A surface that mixes exposed hydrophobic side chains with carboxylates poses a chemical problem: a binder has to cover the former without leaving the latter stripped of water and short of partners. The site here, on the bacterial sulfurtransferase complex subunit TusB, was of this kind, with a helix carrying both types of residue beside strands and loops.

Target sequence: MSNLYLVDKIYGQNGLKIAQSDPDAKVVLIQDGVYLDASALAAKGAKVYAVAPDVERRGLSGKLSGSVEIIDYDQLVDLIVANKVINFA

Starting nanobody (VHH): QVQLVESGGGLVQPGGSLRLSCAASGFDLSYYLLIWVRQAPGKGPEWIAYIYRNKMKIRDDSTKGRFTISRDNAKNTLYLQMTSLKPEDTALYYCARESLYHYFGDYRGPGTQVTVSS

Predicted complex (target, then binder):
Amino acid sequence: MSNLYLVDKIYGQNGLKIAQSDPDAKVVLIQDGVYLDASALAAKGAKVYAVAPDVERRGLSGKLSGSVEIIDYDQLVDLIVANKVINFA
Amino acid sequence: QVQLVESGGGLVQPGGSLRLSCAASGFDLSYYLLIWVRQAPGKGPEWIAYIYRNKMKIRDDSTKGRFTISRDNAKNTLYLQMTSLKPEDTALYYCARESLYHYFGDYRGPGTQVTVSS
Repeated sequence: MSNLYLVDKIYGQNGLKIAQSDPDAKVVLIQDGVYLDASALAAKGAKVYAVAPDVERRGLSGKLSGSVEIIDYDQLVDLIVANKVINFA
Repeated sequence: QVQLVESGGGLVQPGGSLRLSCAASGFDLSYYLLIWVRQAPGKGPEWIAYIYRNKMKIRDDSTKGRFTISRDNAKNTLYLQMTSLKPEDTALYYCARESLYHYFGDYRGPGTQVTVSS
């Protein structure tokens, strides 16, 4: 069971910093969190996701790093039920 | 305080129907991601249905059109209607609330057991 970090912009930088010390971290960028740079986490092998509606609504389709996986709500709910959620949104 | 309490489970024959309820207190359920989850013995949790704002989704690959989700905002209650029940639907069913906002934590009910036995 891994920690799933939900990251929005306001507290999300703190969430990313904490996730860097968690070797099994999964990070989901939500809402304005899709603007945050999680490349350091992805470079360390962390799983980084962004929620498709939040990406599209902000005009970011095709503009996020290739290391960020774009997911729909079904996939988000899969992650939520399978992991321990830590909310930084 | 925030509370989720499920009811409506029980023993039912294959082909039967059950309506599960998830009564919420301490929060307005219309603002949260609400998930029906089931967990069979020896298996991981599986989401069955969720509702977020005006979007409702049923996991069709698992339920094959036999389940529906609904919400009664006046009673602050979430429902899962199950029909044509099969032995493989046997599980503990619980509802979960997730906040996609920082202010609120996640909550899960204790669950209601559904047993489909022939």

Every structure and binding outcome described here came from prediction, and none was measured. Residues are numbered sequentially along each chain, not by an antibody scheme.

In the starting model, the nanobody's CDR1, CDR2 and framework residue W47 lay against the target helix from Y73 to V81, while CDR3 reached target Q31 and N87. Each trial made substitutions in the parent, meaning the best design up to that point.

## Trial 1: Y50M

Y50M replaced a CDR2 tyrosine that lay across target Y73, D74 and V77 and hydrogen-bonded to both the backbone and side chain of D74. The variant came out behind in the prediction. It had no reliable pose, probably because methionine offered neither the flat ring nor the hydroxyl.

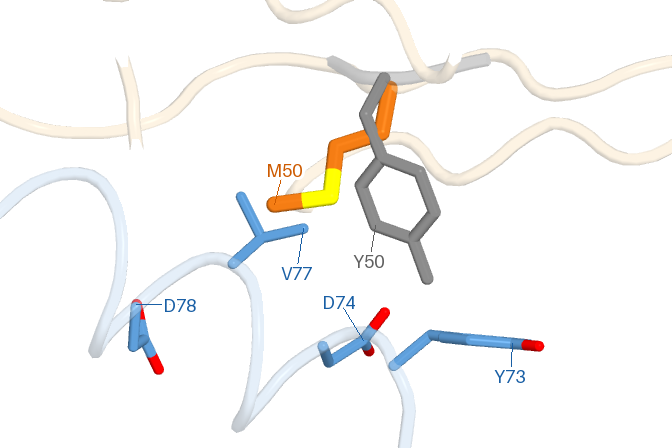
Y50M laid onto the parent's pose near target Y73, D74, V77 and D78, with the old side chain gray, the new one orange and target residues blue. The close-ups each come from a single predicted structure, whose polar contacts are dashed; only those that persist from model to model count as bonds in the text.

## Trial 2: Y52L/S99T

In the parent, Y52 of CDR2 rested against target Y73, and the backbone of S99 in CDR3 hydrogen-bonded to target N87. Y52L/S99T performed about equally in silico and was not kept. Both contacts survived, and framework P45 picked up target V81. Leucine apparently could stand in for the ring, and a backbone bond need not depend on serine.

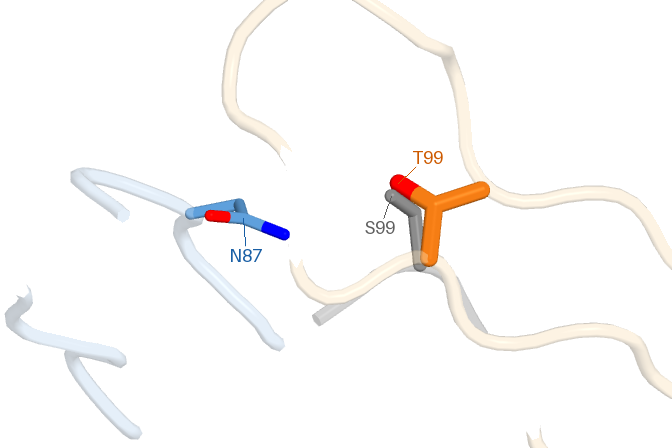
S99T beside target N87.

## Trial 3: L33R

L33R put a charge in CDR1, where leucine had touched target V77. By the model, this variant was far less likely to bind. It could not be placed with confidence, plausibly because a hydrophobic patch offers nothing to repay the burial of a guanidinium group.

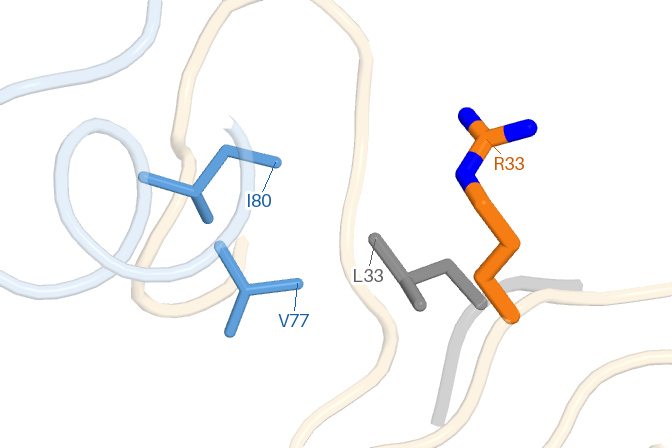
L33R laid onto the parent's pose near target V77 and I80.

## Trial 4: Y50L

Y50L exchanged the tyrosine spanning target Y73, D74 and V77 for a branched aliphatic residue. It underperformed in silico, with no dependable binding mode. As with methionine, hydrophobicity alone seemed insufficient next to the target's aspartate.

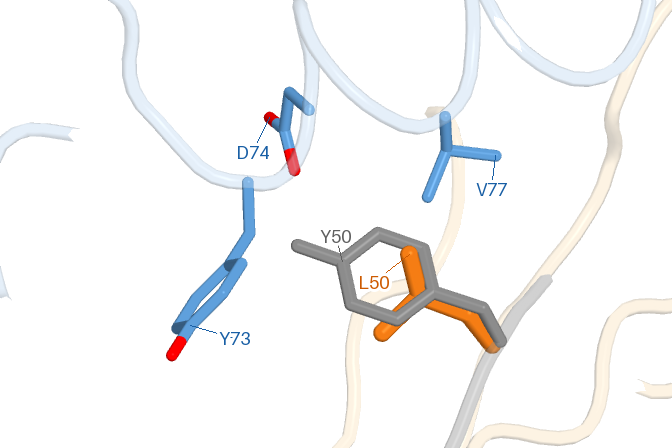
Y50L laid onto the parent's pose near target Y73, D74 and V77.

## Trial 5: K55L/K57N

K55L/K57N removed two CDR2 lysines, of which K55 grazed target Y73 and K57 lay against target D74 in a salt bridge. The pair came out level in the prediction and was dropped. L55 settled against Y73, N57 hydrogen-bonded to D74, and framework V37 met target V81. These gains may have just offset the lost ion pair.

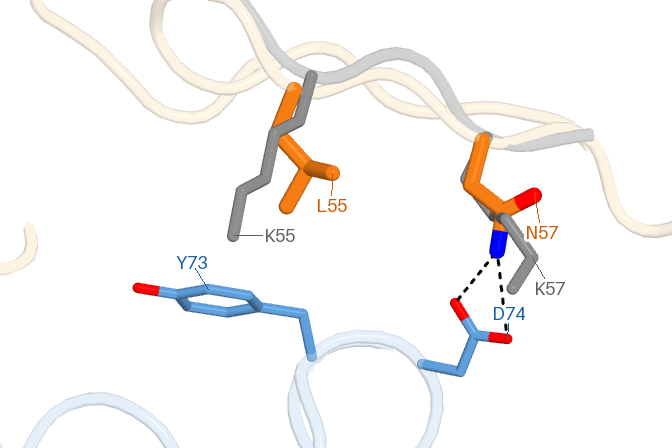
K55L and K57N beside target Y73 and D74.

## Trial 6: Y50R/Y101T

Y50R/Y101T replaced both the tyrosine bonded to target D74 and a CDR3 tyrosine resting on target Q31. The result was inferior by the score, and its pose was uncertain. Arginine could in principle pair with an aspartate, but the earlier trials suggested that losing Y50 was harm enough. The effect of Y101T could not be separated.

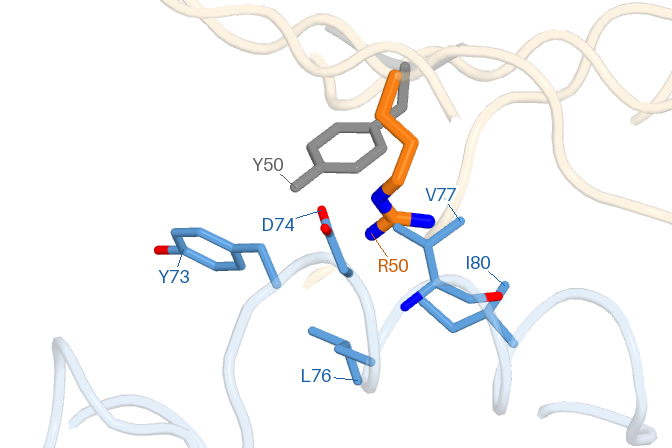
Y50R laid onto the parent's pose near target Y73, D74, L76, V77 and I80.

## Trial 7: Y50H/H102L

Y50H/H102L changed the tyrosine on the target helix together with a CDR3 histidine that only brushed target N87 and A89. The pair was predicted to destabilize the complex, and no trustworthy pose emerged. Histidine is aromatic and polar but perhaps too short to reproduce the bonds to target D74, although H102L may have contributed.

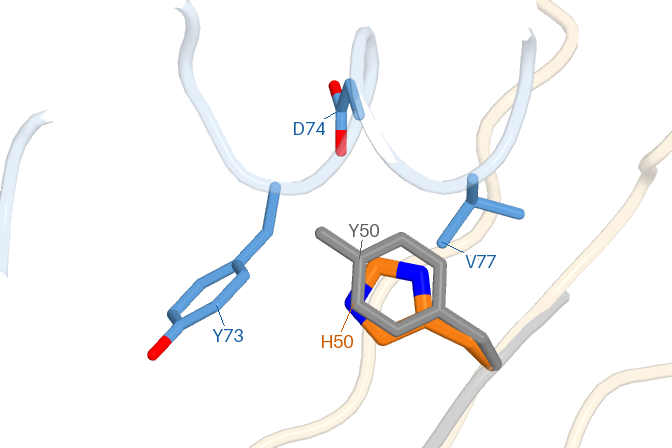
Y50H laid onto the parent's pose near target Y73, D74 and V77.

## Trial 8: E98A/Y101R

E98A/Y101R altered CDR3, where E98 made glancing contact with target I80 and V85, and Y101 leaned on target Q31. By the model, binding was about as likely as before, so the starting design remained the parent. A98 contacted I80 and framework V37 reached target V81, while R101 only skimmed Q31. A small gain and a small loss may have cancelled.

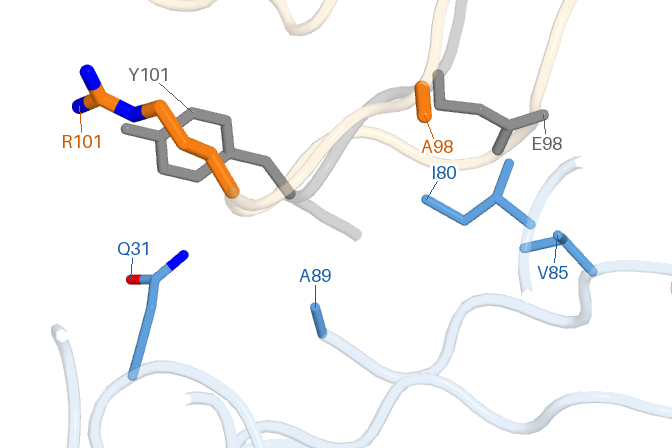
E98A and Y101R with target Q31, I80, V85 and A89.

## Trial 9: R53E/Y103G

R53E/Y103G changed one residue in CDR2 and one in CDR3, neither in steady contact with the target. The variant came out ahead in the prediction and became the parent. E53 still had no regular partner, but G103 formed a backbone-to-backbone hydrogen bond with target A89. Glycine may have let the loop approach more closely, though neither substitution was tested alone.

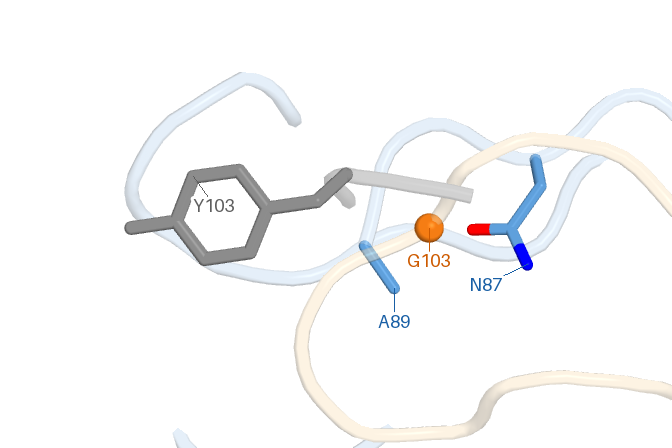
Y103G near target N87 and A89, with the earlier binder laid onto the variant's pose.

## Trial 10: E98V

In the new parent, E98 touched target L6 and hydrogen-bonded to target N87. E98V was predicted to stabilize the complex and was carried forward. The valine sat against target I80 instead, while binder I35 lost target V81. A nonpolar residue probably suited this partly hydrophobic spot better than a carboxylate. Alanine had also reached I80, without net benefit, but it was smaller and came in a different background.

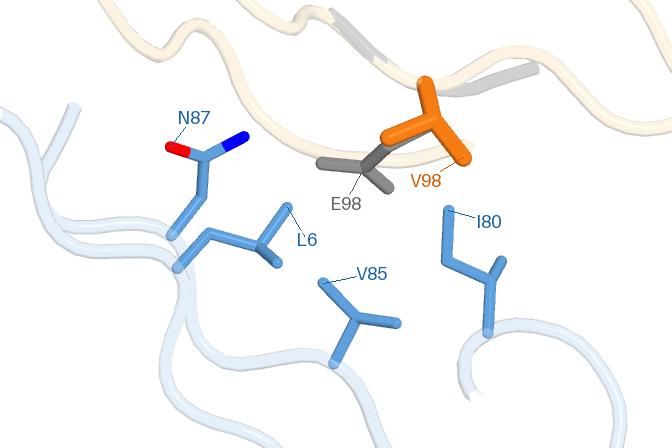
E98V among target L6, I80, V85 and N87.

## Trial 11: L100T

L100T shortened a CDR3 leucine whose side chain nestled against target I30 and L76 and whose backbone bonded to target Q31. It underperformed badly in silico. T100 kept the backbone bond but lost both hydrophobic contacts, and binder Y50 lost its bond to the backbone of target D74. The leucine thus appeared to be an anchor that the smaller, more polar threonine could not replace.

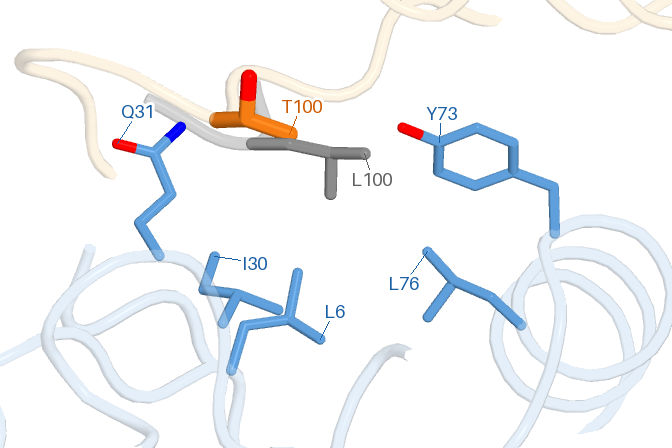
L100T among target L6, I30, Q31, Y73 and L76.

## Trial 12: Y50S/S99Y

Y50S/S99Y took the ring away from target Y73, D74 and V77 and added one where the binder's backbone bonded to target N87. The variant fell far behind in the prediction, without a credible pose. Serine's hydroxyl presumably could not reach as far as tyrosine's, and bulk at position 99 may have added to the damage.

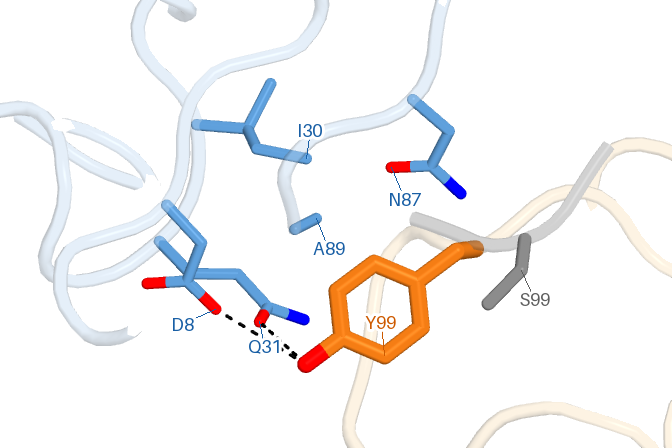
S99Y with target D8, I30, Q31, N87 and A89.

## Trial 13: R59N

R59N neutralized the CDR2 arginine that formed a salt bridge with target D78. The model made this variant less likely to bind. N59 found no lasting contact, and binder Y50 again lost its bond to the backbone of target D74. Arginine's charge, its reach or both probably mattered.

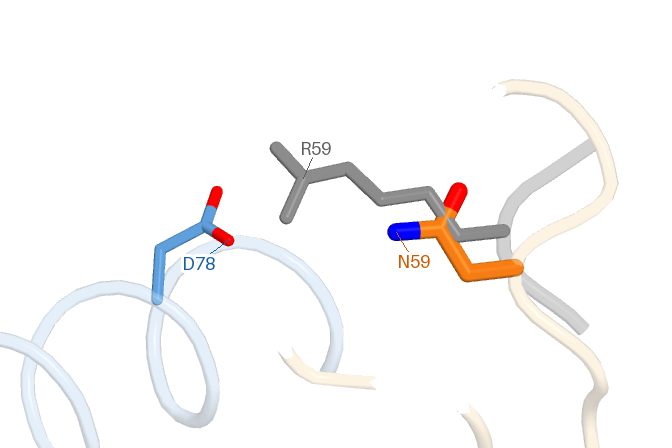
R59N beside target D78.

## Trial 14: Y101R

Y101R, this time alone, replaced the CDR3 ring lying on target Q31. It outperformed the parent in silico and was retained. R101 hydrogen-bonded to Q31, suggesting that a long polar side chain suited this loop. That bond had been absent in trial 8, so it seemed to depend on context and may not have been the whole explanation.

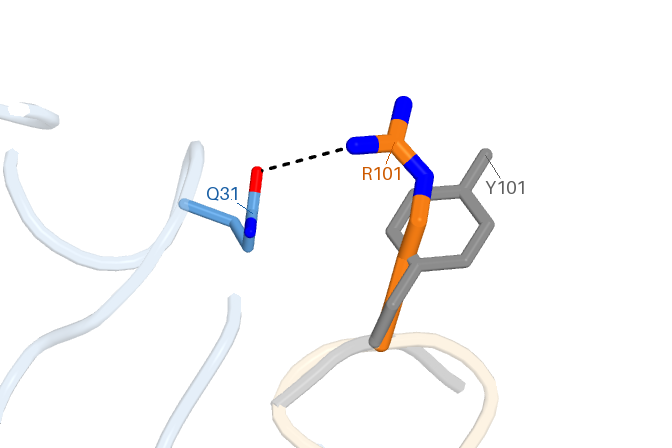
Y101R beside target Q31.

## Trial 15: K55T/K57S

K55T/K57S replaced the lysine grazing target Y73 and the one paired with target D74. The variant was superior by the score and became the parent. T55 made firmer contact with Y73, and S57 hydrogen-bonded to D74, so that salt bridge appeared dispensable. Smaller residues may have fitted better, but trial 5 had made similar contacts on an earlier parent without benefit, and the contacts alone did not explain the difference.

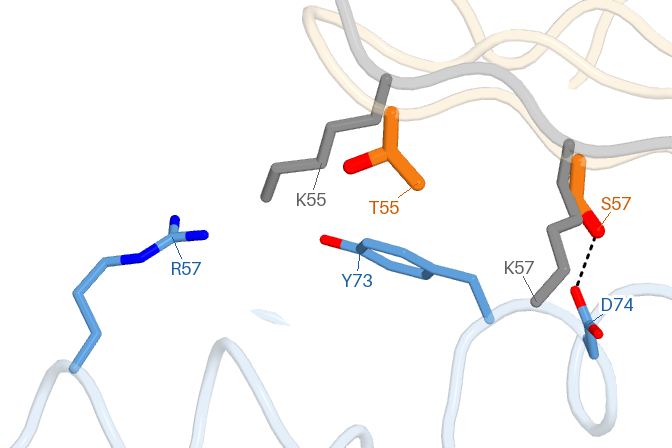
K55T and K57S with the target's R57, Y73 and D74.

## Trial 16: T55I

T55I made the residue against target Y73 larger and more hydrophobic. The prediction was essentially unchanged, and threonine stayed. Isoleucine held the same contact, so extra hydrocarbon seemed to add little here.

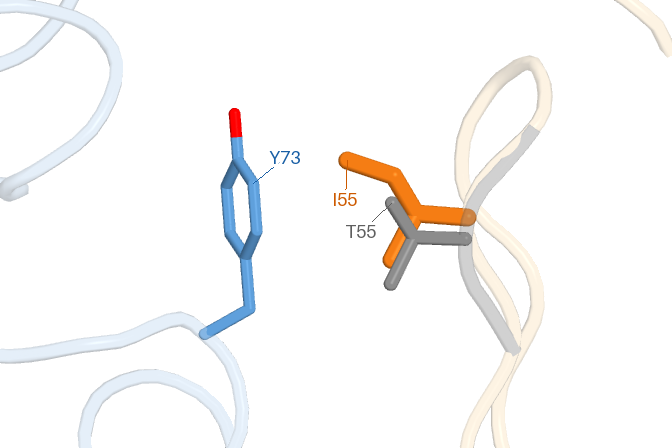
T55I beside target Y73.

## Trial 17: R101K

R101K swapped one cation for another at a position that, in this parent, only brushed target D8, Q31 and A89. The two were comparable by the score, and arginine remained. Lysine loosely touched Q31 and A89, which argued against any strict need for guanidinium geometry.

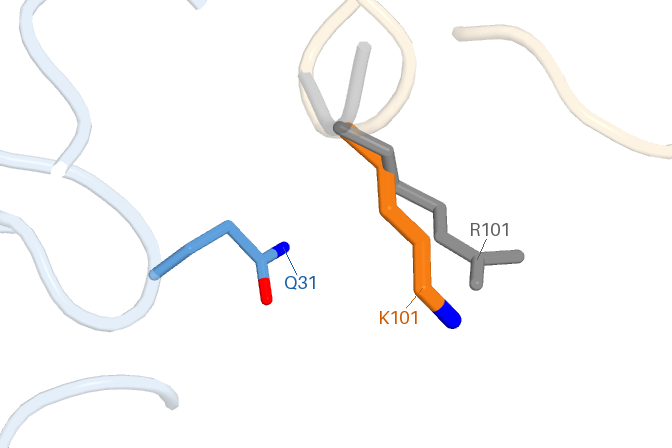
R101K beside target Q31.

## Trial 18: V98N/G103F

V98N/G103F changed the valine on target I80 and the glycine bonded to the backbone of target A89. The pair was predicted to destabilize the complex severely. N98 still touched I80, but F103 gave up the backbone bond and lay against target Y11. Binder H102 gained contacts with Y11 and the A89 backbone, and binder I35 regained target V81. However, L100 lost target I30 and Q31, and binder D106 lost its hydrogen bond to target N87. CDR3 had apparently shifted into a poorer arrangement, for which either substitution could have been responsible.

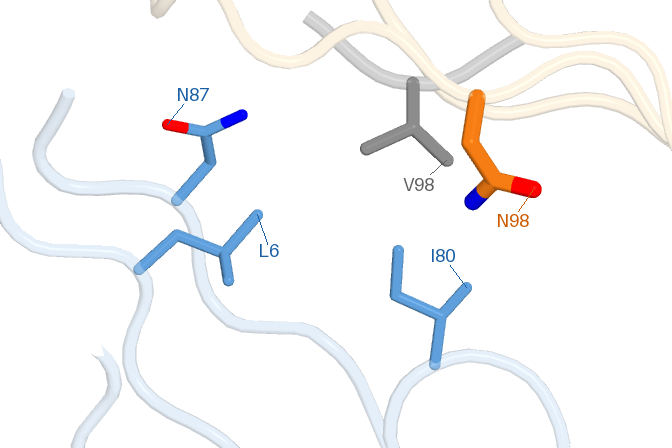
V98N among target L6, I80 and N87.

## Trial 19: I35V/Y52I

I35V/Y52I trimmed a CDR1 residue on target V77 and replaced the CDR2 ring on target Y73. The variant was far inferior by the score and was discarded. Both local contacts persisted, yet binder L100 lost target L76 and binder D106 lost its bond to target N87. Altered packing on the helix may have propagated to CDR3. Leucine had been tolerated at position 52, so isoleucine's β-branching or the shorter residue at 35 was a likelier cause than ring loss alone.

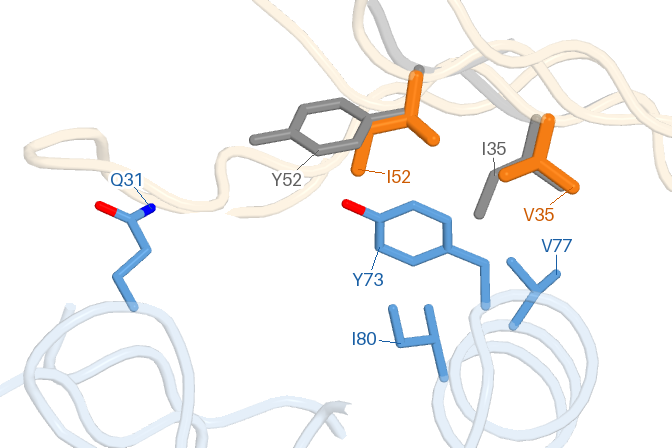
I35V and Y52I with target Q31, Y73, V77 and I80.

## What the predictions favored

The best design was the parent from trial 15, carrying R53E/K55T/K57S/E98V/Y101R/Y103G. It came out far ahead of the start in the prediction, with an interface modelled at moderate confidence.

Final sequence: QVQLVESGGGLVQPGGSLRLSCAASGFDLSYYLLIWVRQAPGKGPEWIAYIYENTMSIRDDSTKGRFTISRDNAKNTLYLQMTSLKPEDTALYYCARVSLRHGFGDYRGPGTQVTVSS

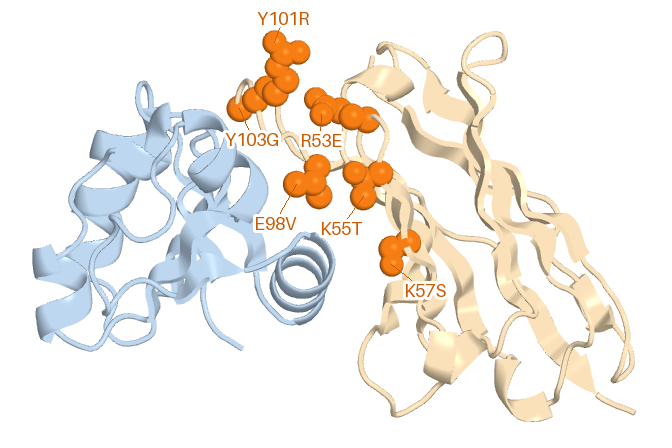
The final complex, with the target pale blue, the binder pale orange and side chains that differ from the start as orange spheres.

Along the target helix, the predictions favored nonpolar cover bordered by polar partners. Binder L33 and I35 covered target V77, framework V37 and P45 met target V81, and binder Y52 and T55 lay against target Y73. Target D74 took hydrogen bonds from binder Y50 and S57, while target D78 was paired with binder W47 and R59. Tyrosine was the clear preference at position 50, since every variant lacking it fell behind.

In CDR3, they favored valine at 98 against target I80, leucine at 100 against target I30 and L76, and a loop, with glycine at 103, able to make backbone bonds to target Q31, N87 and A89. Binder D106 added a further bond to N87. There was more latitude at binder position 55, which accepted threonine or isoleucine, and at 101, which accepted arginine or lysine.

The binder changes to avoid, by these predictions, were arginine at 33, replacement of Y50, a short neutral residue at 59 and a small polar one at 100, along with the pairs V98N/G103F and I35V/Y52I, which cost L100 and D106 some of their contacts.